The starting design is a 122-residue nanobody modelled against a bacterial SAM-dependent methyltransferase. It sits on a site made largely of loops, using all three of its complementarity-determining regions (CDRs) and part of its framework. Every structure and binding outcome here comes from computational prediction, with no experiment behind it.

Target sequence: MERRGHLLIQTLHPHVACGDAPYVDGWREGSWAGFDTAFSDPAPWYFRTLESWVKLLGDSGFRLDALLEPLHPVTGKPASLLLAAQLT

Starting design: QVQLVETGGGLVQAGGSLRLSCAASGNGFAHMSVGWYRQAPGKQRELVAAINPFYHPGYADSVQGRFTISRDNAKNAVYLQMNSLTPEDTAVYFCNANFGFLGHILGQPDYWGQGTQVTVSS

Structure prediction before any mutation:
Amino acid sequence: MERRGHLLIQTLHPHVACGDAPYVDGWREGSWAGFDTAFSDPAPWYFRTLESWVKLLGDSGFRLDALLEPLHPVTGKPASLLLAAQLT
Amino acid sequence: QVQLVETGGGLVQAGGSLRLSCAASGNGFAHMSVGWYRQAPGKQRELVAAINPFYHPGYADSVQGRFTISRDNAKNAVYLQMNSLTPEDTAVYFCNANFGFLGHILGQPDYWGQGTQVTVSS
């Protein structure tokens, strides 16, 4: 267990998550696409640009130690964003 | 390539509980939406619960309040906690994982497990 403020974030890569929408922070509609369902109103989610992720860490008092962009196994494009940071 | 294996099925009396697990091997599971379908004999399969890559769940009306879907991306697993079971819940339960949440990823297959039998006796 780390006694100092270490943080690891894993999320959808902003490049993939953005799609055709404008590349700006904001709430996006959720989706149940991929299922044969009539589920109502999927929960919205908050999109952040890569720049906004890095700024959020800095503004919160963290120093970014690593940024990794694991690729999607089928498309070969970035799928994940991994951020490792330490509280300063 | 993702492979899915369901576990946790069995025989339970009405009012009882079961917890199903869907374990994945391969890359990309954390970015997939995952759902539990069920199919009773002679009926069409139906989606009963799903969870997106941001951990937000959805439920069919017939199971709302009784079933809870959750995921643990560190373990590449999704779980279905089934409480207050009735004989109408008897079915083979299948796990499905897909990339539909991301909408714009072309040509992405979905993946199915082989299923696990749940039988609820009166």

Numbering runs sequentially along each chain and follows no antibody scheme. Target residues are always identified as such, and all others belong to the binder.

Ser33, Tyr37, Leu47, Ala50 and Asn98 gather around target Phe35, while Arg45 forms a salt bridge with target Asp36. Pro53, Phe54, Phe101, Leu102 and Ile105 cover the hydrophobic surface of target Leu12, Val16 and Trp45. Elsewhere, Phe99 rests against target His72, and His31 hydrogen-bonds to target Ser80. Each mutant is made from, and compared with, the best design so far, called the template.

## Mutant 1

Predicted affinity after p.Asn27Val, p.Gly35Lys and p.Leu102Met is greatly reduced. In the template, Asn27 touches target Pro73, Gly35 grazes target Phe35, and Leu102 lies against target Leu12 and Val16. The mutant cannot be placed reliably, so it has no new contacts to inspect. Lysine may crowd target Phe35, but any of the edits could be responsible.

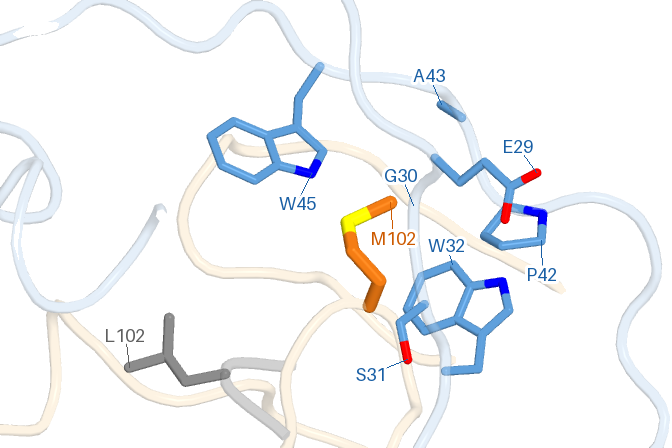
The p.Leu102Met edit is overlaid on the template's pose, with the old side chain gray, the new one orange, and target residues including Ser31, Trp32 and Trp45 blue. These views use one predicted model apiece and draw its polar contacts as dashes; the text follows the consensus of the predictions, so the two can differ.

## Mutant 2

Together, p.Val34Phe, p.Phe54His and p.Phe99Asp make predicted binding stronger. Asp99 hydrogen-bonds to target His72, which phenylalanine only leaned against, and a carboxylate is a natural partner for an imidazole NH. His54 keeps target Trp45 but lets go of target Leu12, while residue 34 stays at the fringe of target Phe35. The new bond is a plausible cause, though no edit is tested alone. This mutant becomes the template.

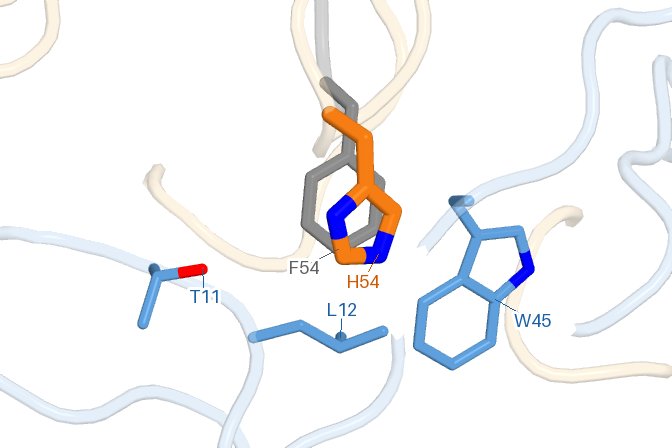
The p.Phe54His edit is shown with target Thr11, Leu12 and Trp45.

## Mutant 3

If p.Asn96Ser and p.Leu106Glu are made, the binder is expected to bind far worse. No dependable pose emerges. Asn96 only brushes target Phe35 in the template and Leu106 has no steady partner, so the contacts do not explain the loss.

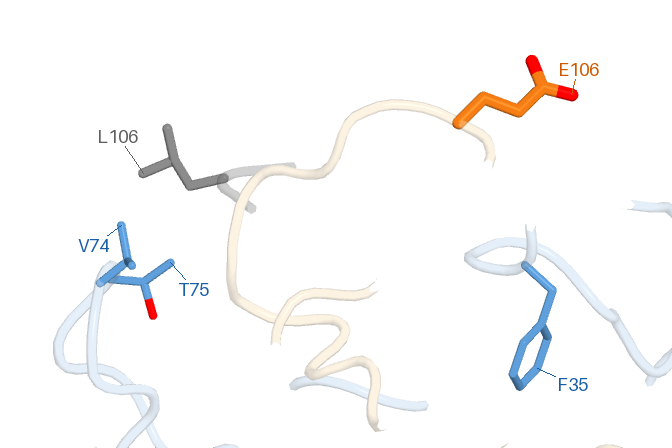
The p.Leu106Glu edit is overlaid on the template's pose near target Phe35, Val74 and Thr75.

## Mutant 4

The p.Ala30Ser and p.Gly100Tyr changes hurt predicted binding. Ser30 gives up alanine's contact with target Gln10 but hydrogen-bonds to target Ser80 and the backbone of target Thr11. Tyr100, like the glycine, hardly reaches the target. Next door, Phe101 trades target Ser31 and Trp45 for target Val16, and Leu102 leaves target Leu12. Disturbed CDR3 packing may outweigh the added hydrogen bonds.

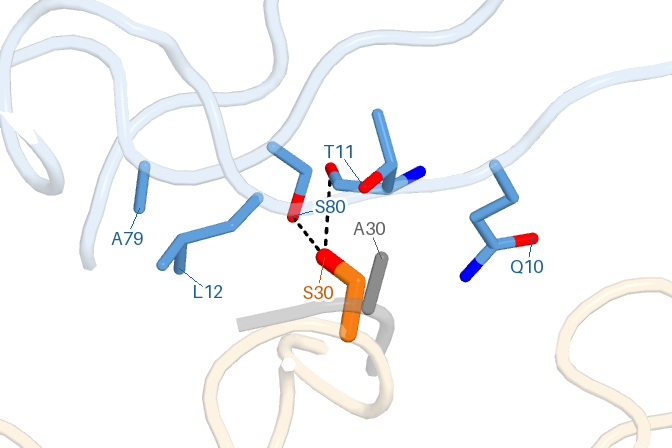
The p.Ala30Ser edit is shown with target Gln10, Thr11 and Ser80.

## Mutant 5

According to the prediction, p.Phe34Ile with p.Asp99Asn probably impairs binding severely. The mutant finds no convincing position on the target. In the template, Phe34 scarcely meets target Phe35, whereas Asp99 bonds to target His72. Asparagine can also hydrogen-bond, so the missing charge may matter, although an effect of residue 34 on the nanobody's own packing is also possible.

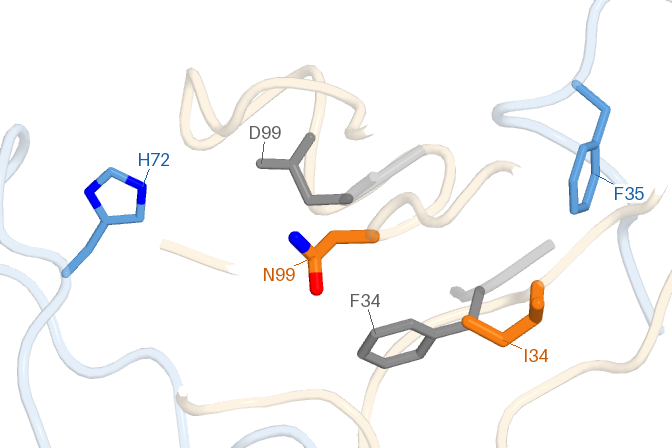
The p.Phe34Ile and p.Asp99Asn edits appear with target Phe35 and His72.

## Mutant 6

The binder carrying p.His56Ser, p.Pro57Thr and p.Asn98Ile is predicted to bind worse. Ile98 lies against target Gly34 and Phe35, but its side chain cannot make asparagine's hydrogen bond to the backbone of target Gly34. Ser56 exchanges packing on target Ala43 and Trp45 for contact with target Pro42 and a bond to the backbone of target Ala43. Residue 57 stays marginal. Arg45 also loses its salt bridge and Phe101 leaves target Trp45, so several losses could contribute.

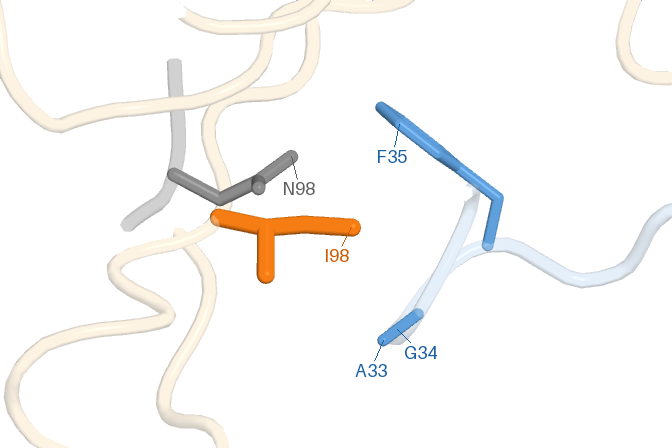
The p.Asn98Ile edit is shown with target Ala33, Gly34 and Phe35.

## Mutant 7

Computed affinity after p.Pro53Thr and p.Leu102Asn is reduced. Pro53 and Leu102 both press against target Leu12, and Leu102 also covers target Val16. Thr53 merely skims target Leu12, while Asn102 has only faint contact with target Ala17, Glu29 and Ser31. These more polar side chains seem poorly suited to covering a hydrophobic patch.

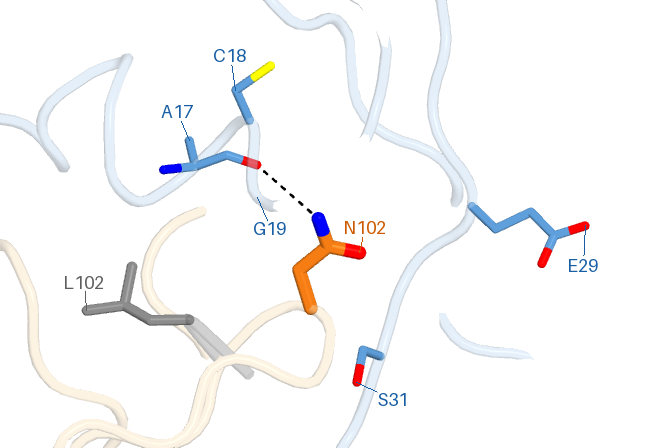
The p.Leu102Asn edit appears near target Ala17, Glu29 and Ser31, with the template overlaid on the mutant's pose.

## Mutant 8

Combining p.Gly58Glu and p.Asp99Gly makes modelled binding much weaker, and no reliable pose remains. Glycine at 99 removes the side chain that bonds to target His72. Glutamate at 58 adds bulk and charge where glycine just reaches the aromatic target residues Trp32 and Phe39. Either could be costly.

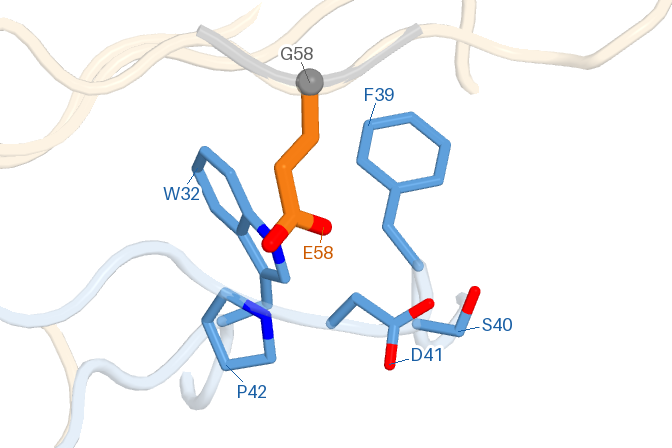
The p.Gly58Glu edit is overlaid on the template's pose near target Trp32, Phe39 and Asp41.

## Mutant 9

If p.Tyr59Ser and p.Asn98Gly are made, the binder is predicted to bind far worse. Its placement becomes uncertain. Tyr59 has only a glancing contact with target Phe39, but Asn98 bonds to the backbone of target Gly34. Losing that bond would fit both this result and mutant 6, though neither isolates it.

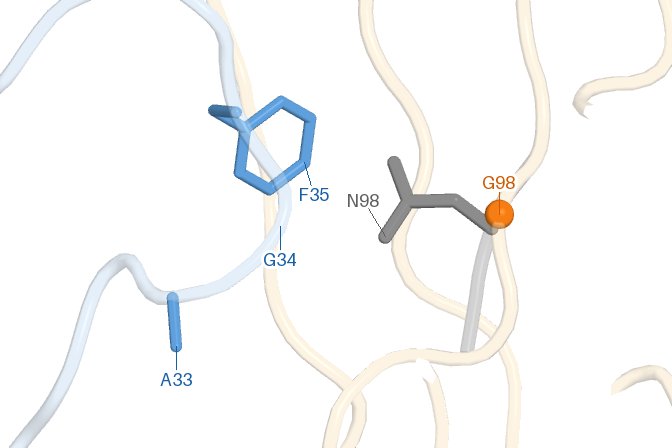
The p.Asn98Gly edit is shown with target Ala33, Gly34 and Phe35.

## Mutant 10

The p.Tyr59Ile, p.Leu106Trp and p.Gly107Asp changes are roughly neutral for predicted binding. Unlike leucine, Trp106 reaches target Val16, His72, Thr75 and Ala79, but Gln108 loses its hydrogen bond to target His72. Residue 59 remains peripheral and residue 107 still has no steady partner. The gain and loss may cancel, and the template stays as it is.

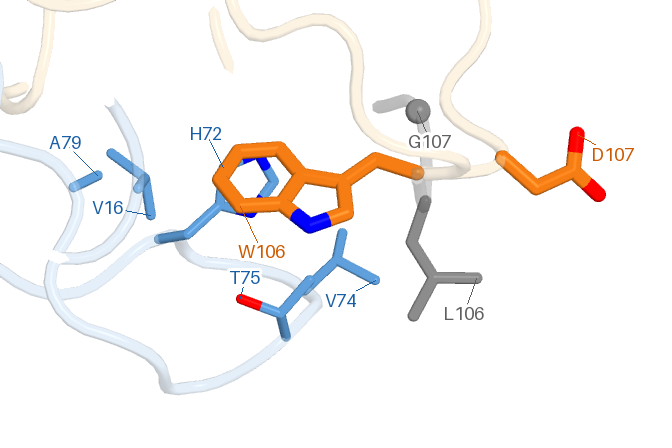
The p.Leu106Trp and p.Gly107Asp edits appear with target Val16, His72, Thr75 and Ala79.

## Mutant 11

The pair p.Gly28Asp and p.His56Ser is expected to improve binding. Gly28 bonds to target Ser80 through its backbone, while Asp28 both bonds to that serine and rests on target Pro70. The backbones of His31 and Ala74 gain bonds to target Ser80 and Gln10, respectively. Ser56 largely gives up histidine's packing on target Ala43 and Trp45. The gains cluster around CDR1, though the edits' effects cannot be separated. Both pass into the new template.

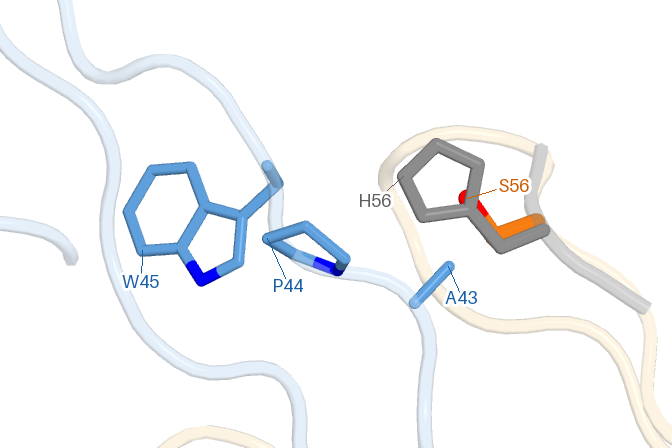
The p.His56Ser edit is shown with target Ala43, Pro44 and Trp45.

## Mutant 12

With p.Ala50Met, p.His54Trp and p.Phe101Tyr, the binder is predicted to bind far worse, and it has no trustworthy pose. Each edit enlarges a side chain already in contact. Ala50 sits among target Trp32, Phe35 and Phe39, and in this template His54 and Phe101 both meet target Leu12 and Trp45. Overcrowding is a reasonable inference.

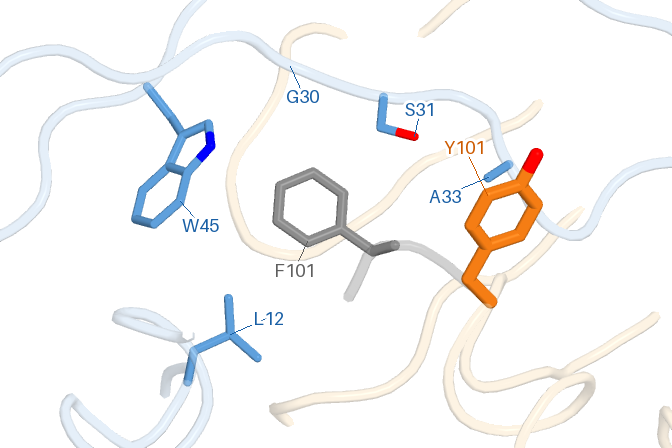
The p.Phe101Tyr edit is overlaid on the template's pose near target Leu12, Ser31 and Trp45.

## Mutant 13

Predicted affinity after p.Gly100Ile and p.Ile105Ala is sharply reduced. Ala105 loses isoleucine's hold on target Val16. Where Gly100 hardly touches anything, Ile100 settles against target Leu12, but Pro53 and His54 lose that same residue. As in mutant 4, bulk at position 100 may disrupt more useful contacts.

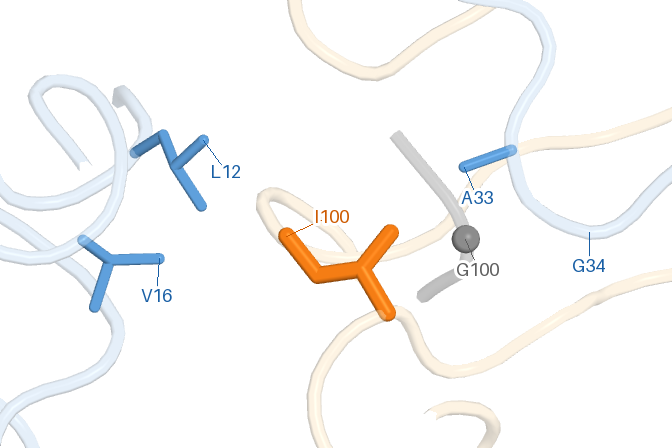
The p.Gly100Ile edit is shown with target Leu12, Val16, Ala33 and Gly34.

## Mutant 14

Together, p.Asp28Phe and p.Leu106Gly make computed binding weaker. Phe28 touches target Pro73 in place of target Pro70 and has no bond to target Ser80. The backbone bonds from His31 and Ala74 also vanish, suggesting that a large ring unsettles this polar network. Gly106 gives up only a faint contact with target His72.

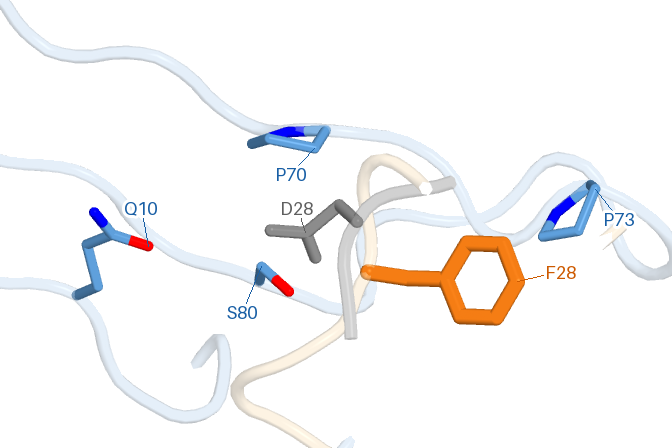
The p.Asp28Phe edit is shown with target Gln10, Pro70, Pro73 and Ser80.

## Mutant 15

If p.Ser56Ala, p.Gly58Tyr and p.Phe101Asn are made, the binder is expected to bind far worse. No credible pose is found. Ser56 and Gly58 touch the target only lightly, whereas Phe101 lies against target Leu12, Ser31 and Trp45. Losing that ring may leave hydrophobic surface uncovered, and tyrosine may not fit at 58.

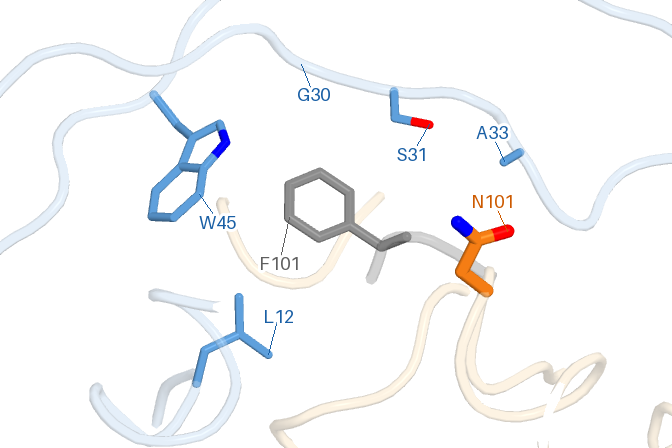
The p.Phe101Asn edit is overlaid on the template's pose near target Leu12, Ser31 and Trp45.

## Mutant 16

The p.Ala30Ser and p.Ala50Ser changes badly hurt predicted binding. Each adds only a hydroxyl, yet the mutant cannot be placed with confidence. Ala30 touches target Gln10, while Ala50 nestles among target Trp32, Phe35 and Phe39, where a hydroxyl might lack room or a partner. Ser30 also appears in the weaker mutant 4, so it cannot be cleared.

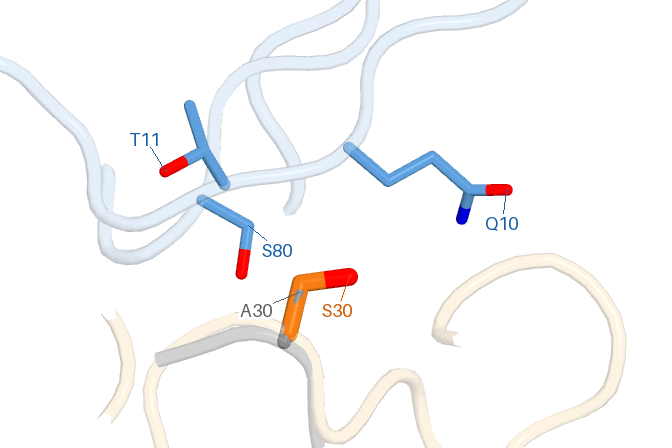
The p.Ala30Ser edit appears with target Gln10, Thr11 and Ser80.

## Mutant 17

As modelled, p.Asn98Ile with p.Phe101Tyr probably impairs binding. Ile98 keeps the packing but again loses the bond to the backbone of target Gly34. Tyr101 retains target Leu12 but leaves target Ser31 and Trp45, perhaps because its hydroxyl needs extra room. The loosening extends further, as Tyr37, Leu102 and Ile105 lose target Phe35, Leu12 and Val16, respectively.

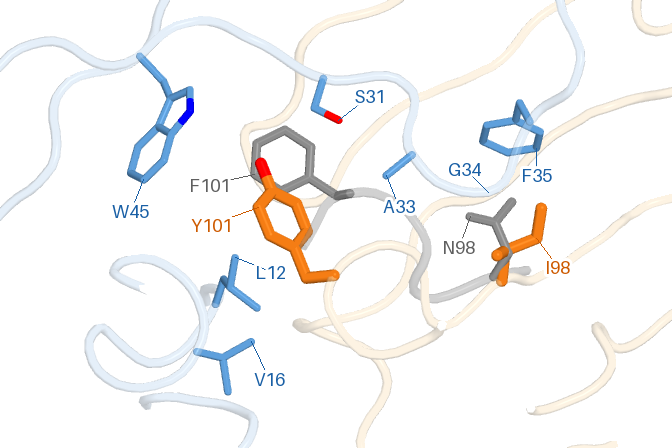
The p.Phe101Tyr and p.Asn98Ile edits appear with target Leu12, Ser31, Gly34, Phe35 and Trp45.

## Mutant 18

The binder carrying p.Ala30Val and p.Pro109Glu is predicted to bind better. Val30 keeps alanine's contact with target Gln10 and extends to target Thr11 and Ser80. Pro109 has no steady partner, whereas Glu109 hydrogen-bonds to target His72 and lies against target His72 and Pro73. Fuller packing and another carboxylate beside the histidine may both help. Both edits are kept.

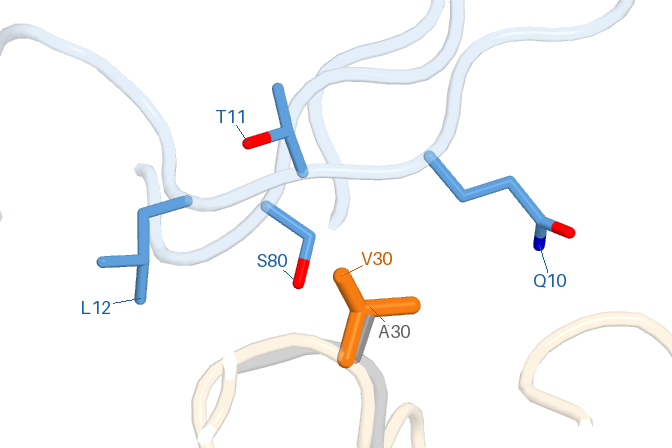
The p.Ala30Val edit is shown with target Gln10, Thr11, Leu12 and Ser80.

## The final design

Mutant 18 is the best design overall, carrying p.Gly28Asp, p.Ala30Val, p.Val34Phe, p.Phe54His, p.His56Ser, p.Phe99Asp and p.Pro109Glu. Its predicted binding is far better than the starting design's, although confidence in the interface is only moderate.

Final sequence: QVQLVETGGGLVQAGGSLRLSCAASGNDFVHMSFGWYRQAPGKQRELVAAINPHYSPGYADSVQGRFTISRDNAKNAVYLQMNSLTPEDTAVYFCNANDGFLGHILGQEDYWGQGTQVTVSS

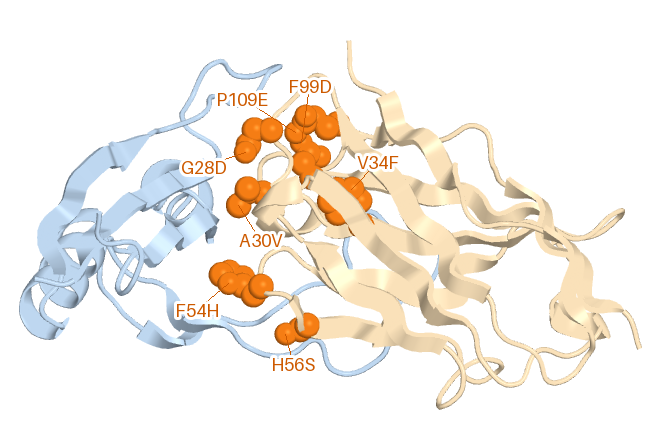
The whole final complex shows the target in pale blue, the binder in pale orange, and side chains that differ from the start as orange spheres.

## What this target wants

Every mutant combines edits, so preferences at single positions are inferences. Around target Phe35, the predictions favor a small nonpolar Ala50 and an Asn98 that bonds to the backbone of target Gly34. Tyr37, Arg45 and Leu47 also support this region, but no alternatives to them are tested. Over target Leu12, Val16 and Trp45, the favored cover is mostly hydrophobic: Pro53, Phe101, Leu102 and Ile105, with His54 alongside.

Near target His72, the predictions favor acidic hydrogen-bond acceptors at 99 and 109. Near target Gln10 and Ser80, they favor aspartate at 28 and the modest nonpolar bulk of valine at 30.

They argue against large side chains at 35, 50, 58 and 100, polar replacements at 50, 53, 101 and 102, and removing the hydrogen-bonding groups at 28, 98 and 99. Even the conservative swaps to Asn99, Tyr101 and Met102 appear only in mutants predicted to bind worse. A new contact seems most useful when it leaves the existing hydrophobic packing largely in place.